Client: A threonine on one strand of my target offers a binder both its hydroxyl and its backbone. The target is a fungal-type protein kinase domain-containing protein from Agaricomycetes.

Its sequence is: MPYNATIKEEAQYARSLGDGATEDKFHATYSAILTTWFPSDKGYIIDHQVMGEGGKPEYIIVRHAGGKRNPLLIVELKRPSKWNDAGKKEVLSDLTTYIEGRFDLTQYNTIYGLGGIGLNWMVCKMEKSGQHVPQTILGWRADISSDQSYTDFAEVADKIYHIQ

My starting 68-residue minibinder is: MTAEERKYFEKYKKEAHAYLKEQAENIGDEAARLALEAVVEYYEKNPKKDKNQKIFLKAYKSVLKALQ

Backbone model:
């Protein structure tokens, strides 16, 4: 089932603001999409702007287990004007920093990262064991609210649900 | 650089090449280069790198430089 009409309408509003839009104009869209996949009745908490080592990512998806608040997915957003090679590098570098800084908080070996620049999005993961480098598993997609992105996110979410 | 340090440097260079190849197969050459640059930027910004991380950074920078 694709994203509902309300989510798609919010995404279109954010896009309509143009390249000059600030990052905060995208917070509602990403929050609604993250809630679709990680609702509290499935055992997930969406934490917002959590200060940690290296800074404050926009969202952290948490699952309580083993007496820990285990971070599973870390989300970092940039404004649409960062849609260039420098911005893509910056978001991946930021995700690397945020994920590595939180490996001590999880009982699991894997934390995923989601990068957004405007409505463009990508997904990586990092493993606690071995070298701490991001492994991109979903390259940049043009519109997180699209029907294709719904399908792509479903596959990513399934991987996150099975982190153990 | 000591002999042991050179051993790890060469190991990390091999790993950086493997990383670049796997990422390029997955997301394309340009995105893979950007991913390698992001790794280097992360480690360069870390003011408290231990000895291993300094060698790791040297190796990854060496591979990145060869792409230019």
């Amino acid at each position: 089932m694709p994203y509902n009409a309300t989510i798609k309408e919010e995404a279109q509003y954010a896009r309509s603001l143009g390249d000059g839009a600030t990052e905060d104009k995208f917070h509602a869209t990403y929050s609604a999409i993250l809630t679709t996949w990680f609702p509290s009745d499935k055992g997930y908490i969406i934490d917002h702007q959590v200060m940690g080592e290296g800074g404050k990512p926009e969202y952290i998806i948490v699952r309580h287990a083993g007496g820990k608040r285990n971070p599973l997915l870390i989300v970092e957003l940039k404004r649409p004007s960062k849609w260039n090679d420098a911005g893509k590098k910056e978001v991946l570098s930021d995700l690397t920093t945020y994920i590595e800084g939180r490996f001590d908080l999880t009982q699991y070996n894997t934390i995923y990262g989601l990068g957004g620049i405007g409505l463009n999005w990508m997904v990586c993961k990092m493993e606690k064991s071995g070298q701490h480098v991001p492994q991109t598993i979903l390259g940049w997609r043009a519109d997180i609210s699209s029907d294709q992105s719904y399908t792509d996110f479903a596959e990513v979410a399934d991987k996150i649900y099975h982190i153990q | 650089m000591t002999a042991e340090e050179r051993k790890y440097f060469e190991k990390y260079k091999k790993e950086a090449h493997a990383y670049l190849k796997e990422q390029a197969e997955n997301i394309g050459d340009e995105a893979a280069r950007l991913a390698l640059e992001a790794v280097v930027e992360y480690y360069e910004k870390n003011p408290k790198k231990d000895k291993n991380q300094k060698i790791f950074l040297k190796a990854y920078k060496s591979v990145l430089k060869a792409l230019q």

How do they meet?

Consultant: Binder helix 1 lies against that threonine, Thr136, and its neighbours, while helix 2 follows the target helix carrying Lys89, Ser93 and Glu100. None of these binders has been made or assayed; structures and outcomes alike are computed.

Client: Binder Val39, in helix 2, touches target Val133 and Pro134. Would p.Val39Met bind less well than the starting parent?

Consultant: No, about as well in the prediction, so the parent stays. Methionine also reaches target Thr96, but nearby contacts are both gained and lost, perhaps cancelling out.

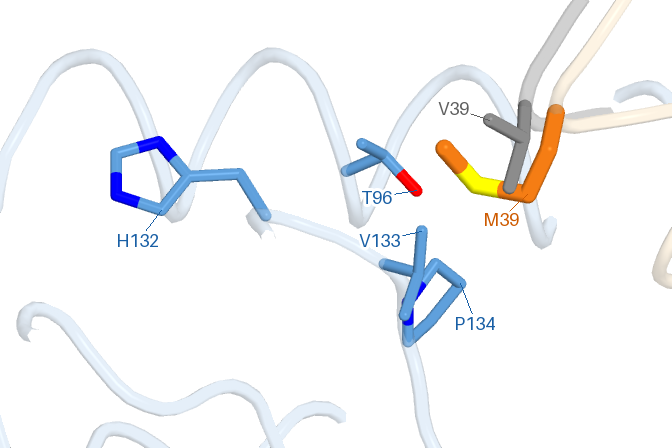
p.Val39Met, with the old side chain gray, the new one orange, and target Thr96, His132, Val133 and Pro134 blue. The close-ups each come from a single predicted structure, whose polar contacts are dashed; the discussion ignores those that don't recur across predictions.

Client: Binder Asn26, in helix 1, hydrogen-bonds to the target's Thr136 backbone. Is p.Asn26Leu better, worse or the same?

Consultant: Better, as modelled, and it becomes the parent. Leucine gives up that bond and rests against target Ile137, suggesting that nonpolar contact is worth more here.

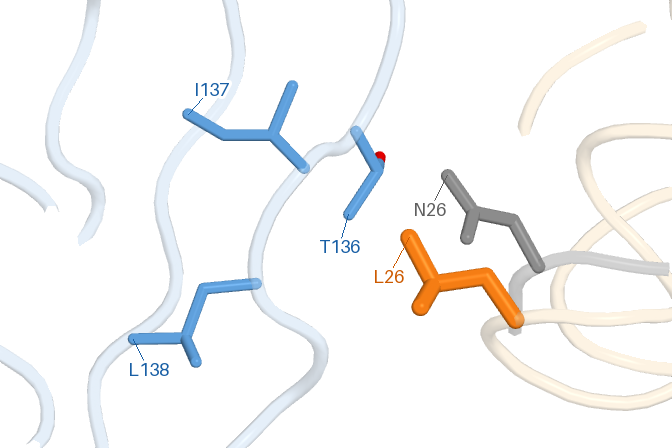
p.Asn26Leu beside target Thr136, Ile137 and Leu138.

Client: Binder Gln23, in helix 1, touches target Gln135 and hydrogen-bonds to Thr136's side chain and backbone. Would you expect p.Gln23Met to destabilise the complex?

Consultant: Yes, severe destabilisation is predicted, with no reliable placement of the binder. Methionine has similar length but lacks the polar tip, which probably matters.

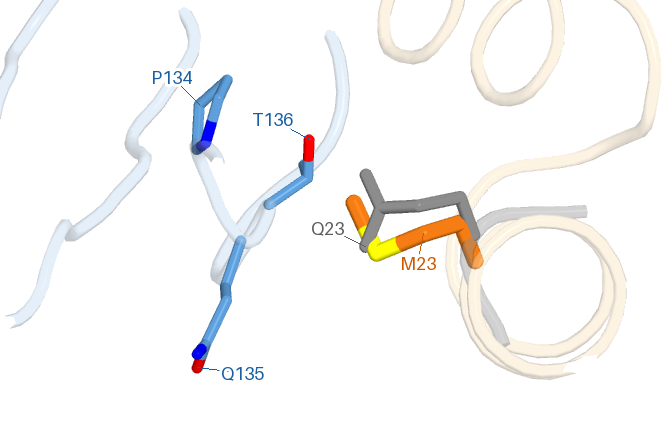
p.Gln23Met beside target Pro134, Gln135 and Thr136.

Client: Binder Ala38, in helix 2, sits against target Leu92 and Ser93. Would p.Ala38Tyr bind less well?

Consultant: Yes, far less well by prediction. No convincing arrangement emerges, plausibly because the helices approach too closely to admit a large side chain.

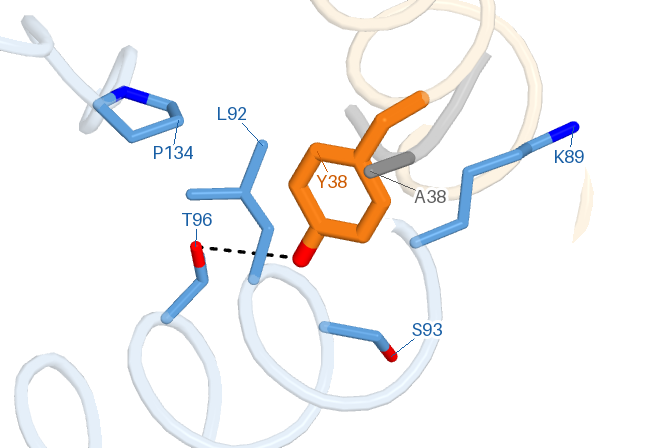
p.Ala38Tyr among target Lys89, Leu92, Ser93, Thr96 and Pro134.

Client: How does p.Gln23Ser, replacing the glutamine bonded to target Thr136, compare with the parent?

Consultant: Predicted binding is far worse, and the binder's position is uncertain. Serine can hydrogen-bond, but is probably too short to span the gap.

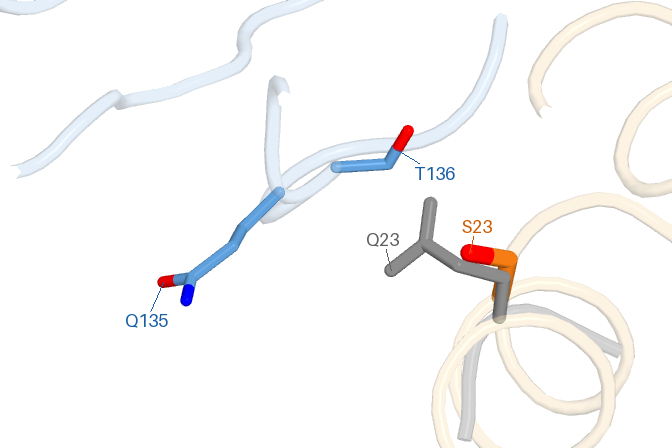
p.Gln23Ser near target Gln135 and Thr136.

Client: Would p.Gln23Thr, at that same contact, destabilise the complex?

Consultant: Yes, the modelled complex is greatly destabilised, with no dependable geometry. Threonine's hydroxyl extends no farther than serine's, so reach may again be the problem.

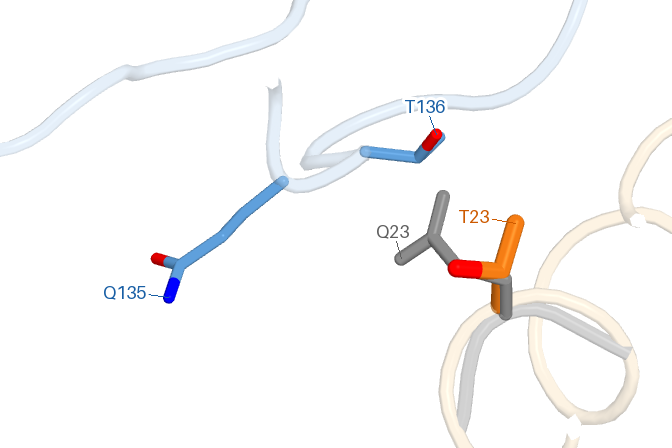
p.Gln23Thr near target Gln135 and Thr136.

Client: Binder Tyr12, in helix 1, only grazes target Gln131. Would p.Tyr12His weaken binding?

Consultant: No, predicted binding is about equal, and the parent stays. Histidine brushes the same residue, suggesting that this position contributes little.

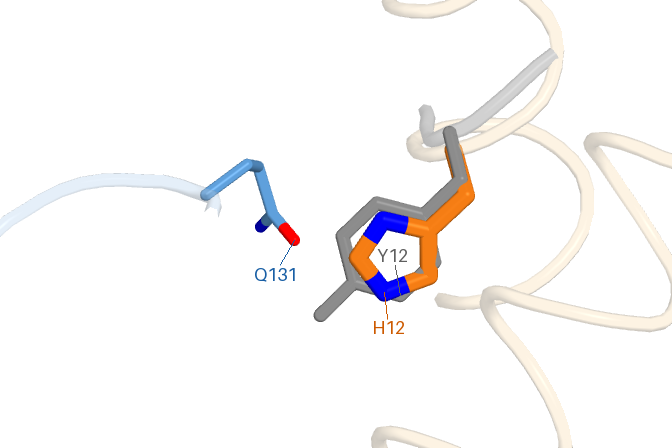
p.Tyr12His near target Gln131.

Client: Is p.Gln23Glu, which puts an acid in place of the amide facing target Thr136, better, worse or the same?

Consultant: Better in the prediction, so Glu23 joins Leu26 in the parent. It preserves the bonds to Thr136's backbone and hydroxyl, though contact with target Gln135 goes. Binder Tyr19 now leans on target Pro134, and Leu26 shifts from target Ile137 to Thr136. Glutamate matches glutamine's reach and may accept hydrogen bonds more strongly.

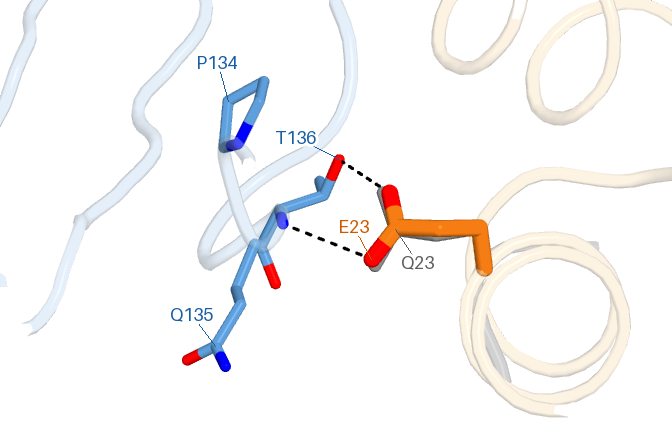
p.Gln23Glu beside target Pro134, Gln135 and Thr136.

Client: Binder Leu57, in helix 3, makes no lasting target contact. Would p.Leu57Tyr destabilise the complex?

Consultant: No, computed stability stays about the same, presumably because tyrosine doesn't engage the target either. The parent keeps leucine.

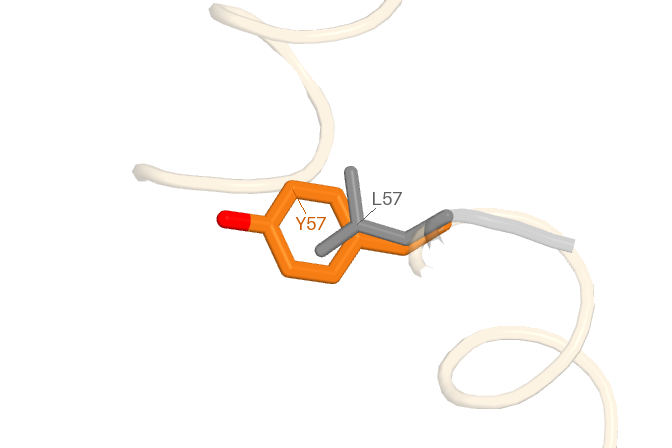
p.Leu57Tyr, with no target residue close enough to draw.

Client: Binder Leu26 now rests on target Thr136. Would p.Leu26Tyr bind less well?

Consultant: Yes, much less well, as modelled. Tyrosine keeps that contact, touches target Ile137 and bonds to its backbone, while binder Glu23 loses its packing against Thr136. The ring may disturb Glu23, but the contacts hardly explain so large a loss.

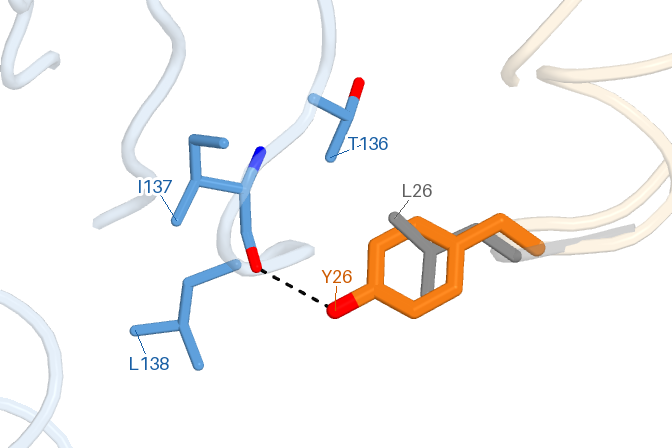
p.Leu26Tyr beside target Thr136, Ile137 and Leu138.

Client: How does p.Ala38Glu fare, where alanine meets target Leu92 and Ser93?

Consultant: Far worse by prediction, without a trustworthy bound arrangement. Target Lys89 offers an opposite charge nearby, yet glutamate, like tyrosine, is probably too big.

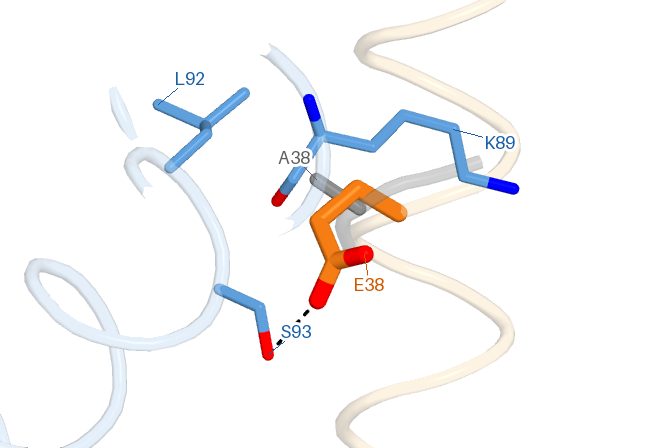
p.Ala38Glu beside target Lys89, Leu92 and Ser93.

Client: Binder Tyr42, in helix 2, lies against target Thr96, Thr97 and Glu100, hydrogen-bonding to the last. Would p.Tyr42Gln destabilise the complex?

Consultant: No, expected stability is similar, and the parent stays. Glutamine still touches the threonines and bonds to Glu100, so a ring seems dispensable.

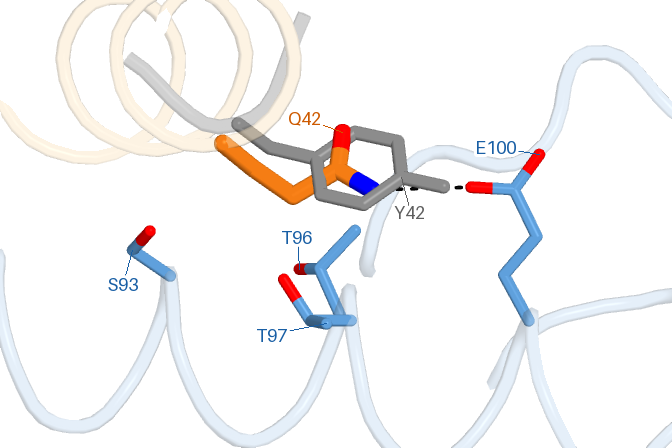
p.Tyr42Gln facing target Ser93, Thr96, Thr97 and Glu100.

Client: Binder Val39 still touches target Val133 and Pro134. Would p.Val39Met bind less well than the present parent?

Consultant: Yes, this time predicted binding is far weaker. Methionine again adds target Thr96, and binder Leu34 and Glu41 gain contact with target Lys89. However, binder Glu15, Tyr19 and Leu26 lose their packing against target Gln131, Pro134 and Thr136, respectively. The longer side chain may lever helix 1 away. A mutation tolerated in one parent can be costly in another.

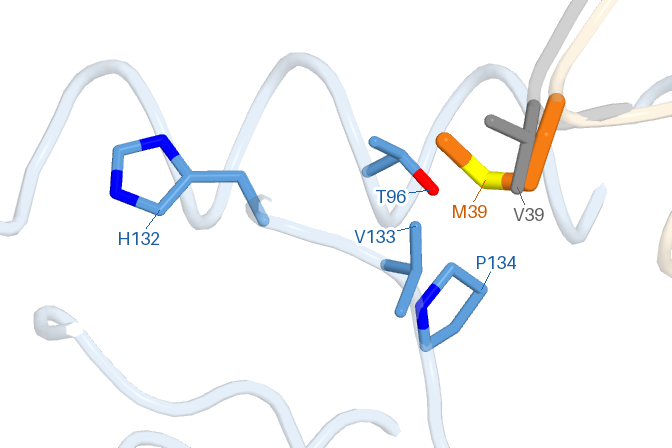
p.Val39Met among target Thr96, His132, Val133 and Pro134.

Client: Binder Glu41, in helix 2, just skims target Lys89 and Ser93. Is p.Glu41Asn better, worse or the same?

Consultant: Worse in the model, despite a new hydrogen bond to Ser93. Losing the negative charge near Lys89 may outweigh it.

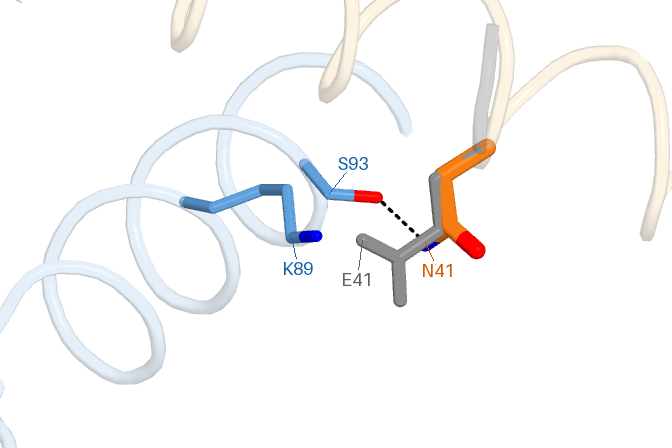
p.Glu41Asn near target Lys89 and Ser93.

Client: Would p.Glu41Tyr, replacing that same lightly engaged glutamate, destabilise the complex?

Consultant: Yes, destabilisation is expected. Tyrosine settles against target Ser93, and binder Ala38 gains contact with target Lys89, but the missing charge again seems to matter more.

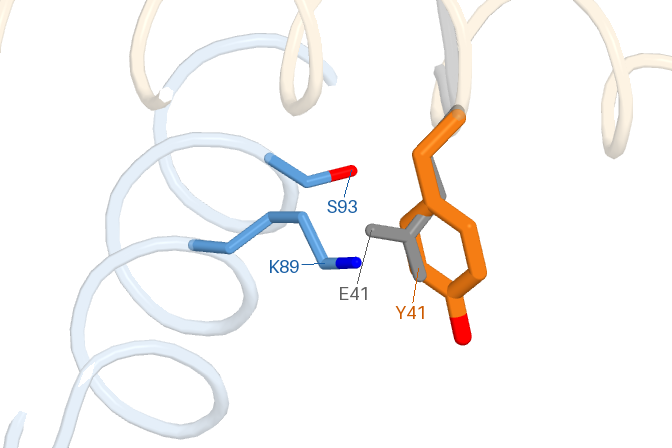
p.Glu41Tyr near target Lys89 and Ser93.

Client: Binder Glu23 hydrogen-bonds to target Thr136. Would p.Glu23Tyr bind less well?

Consultant: Yes, far less well by prediction, and no clear binding mode appears. The bulky ring probably cannot put its hydroxyl where glutamate's tip sits.

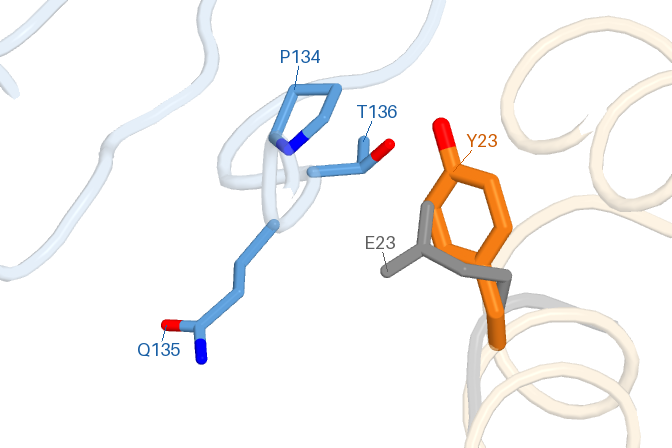
p.Glu23Tyr laid onto the parent's pose, beside target Pro134, Gln135 and Thr136.

Client: Binder Tyr42 still meets target Thr96, Thr97 and Glu100. Is p.Tyr42His better, worse or the same?

Consultant: Better, as predicted, and it is carried forward. Histidine still touches the threonines and bonds to Glu100, adding hydrogen bonds to Thr97 and, through its backbone, target Ser93. Binder Glu41 meets Ser93 and takes over from binder Glu37 in the salt bridge to target Lys89, while binder Tyr43 bonds to Glu100. The smaller polar ring may let the helices fit more closely.

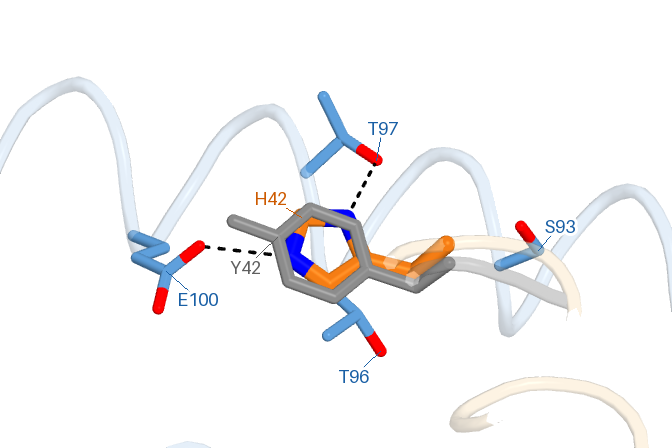
p.Tyr42His facing target Ser93, Thr96, Thr97 and Glu100.

Client: Which design is best overall?

Consultant: The one combining p.Gln23Glu, p.Asn26Leu and p.Tyr42His. It is predicted to bind far better than the start, with a confidently modelled interface.

Its sequence is: MTAEERKYFEKYKKEAHAYLKEEAELIGDEAARLALEAVVEHYEKNPKKDKNQKIFLKAYKSVLKALQ

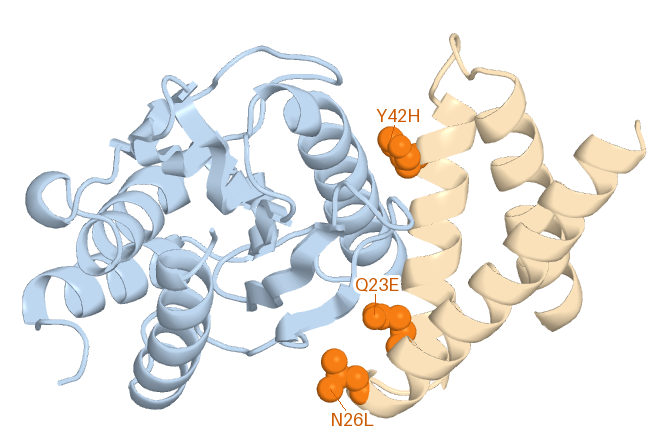
The final complex, with the target pale blue, the binder pale orange and the side chains that differ from the start as orange spheres.

Client: What does this target want from a binder?

Consultant: Along the target strand, the predictions favor a hydrogen-bond acceptor of just the right reach at binder position 23, with glutamate ahead of glutamine, to engage Thr136. Nonpolar binder Leu26 and Ile27 rest against that threonine, while binder Tyr19 and Val39 cover the target's loop residues Val133 and Pro134.

Along the target helix, they favor a small alanine at binder position 38, a negative glutamate at 41 near target Lys89, and a hydrogen-bonding side chain at 42, preferably histidine, facing target Thr97 and Glu100.

They argue against short, nonpolar or aromatic replacements at 23, bulk at 38, tyrosine at 26, neutral replacements at 41, and methionine at 39 once Glu23 and Leu26 are present. The mutations at 12 and 57 make little difference, and an added contact alone does not ensure better predicted binding.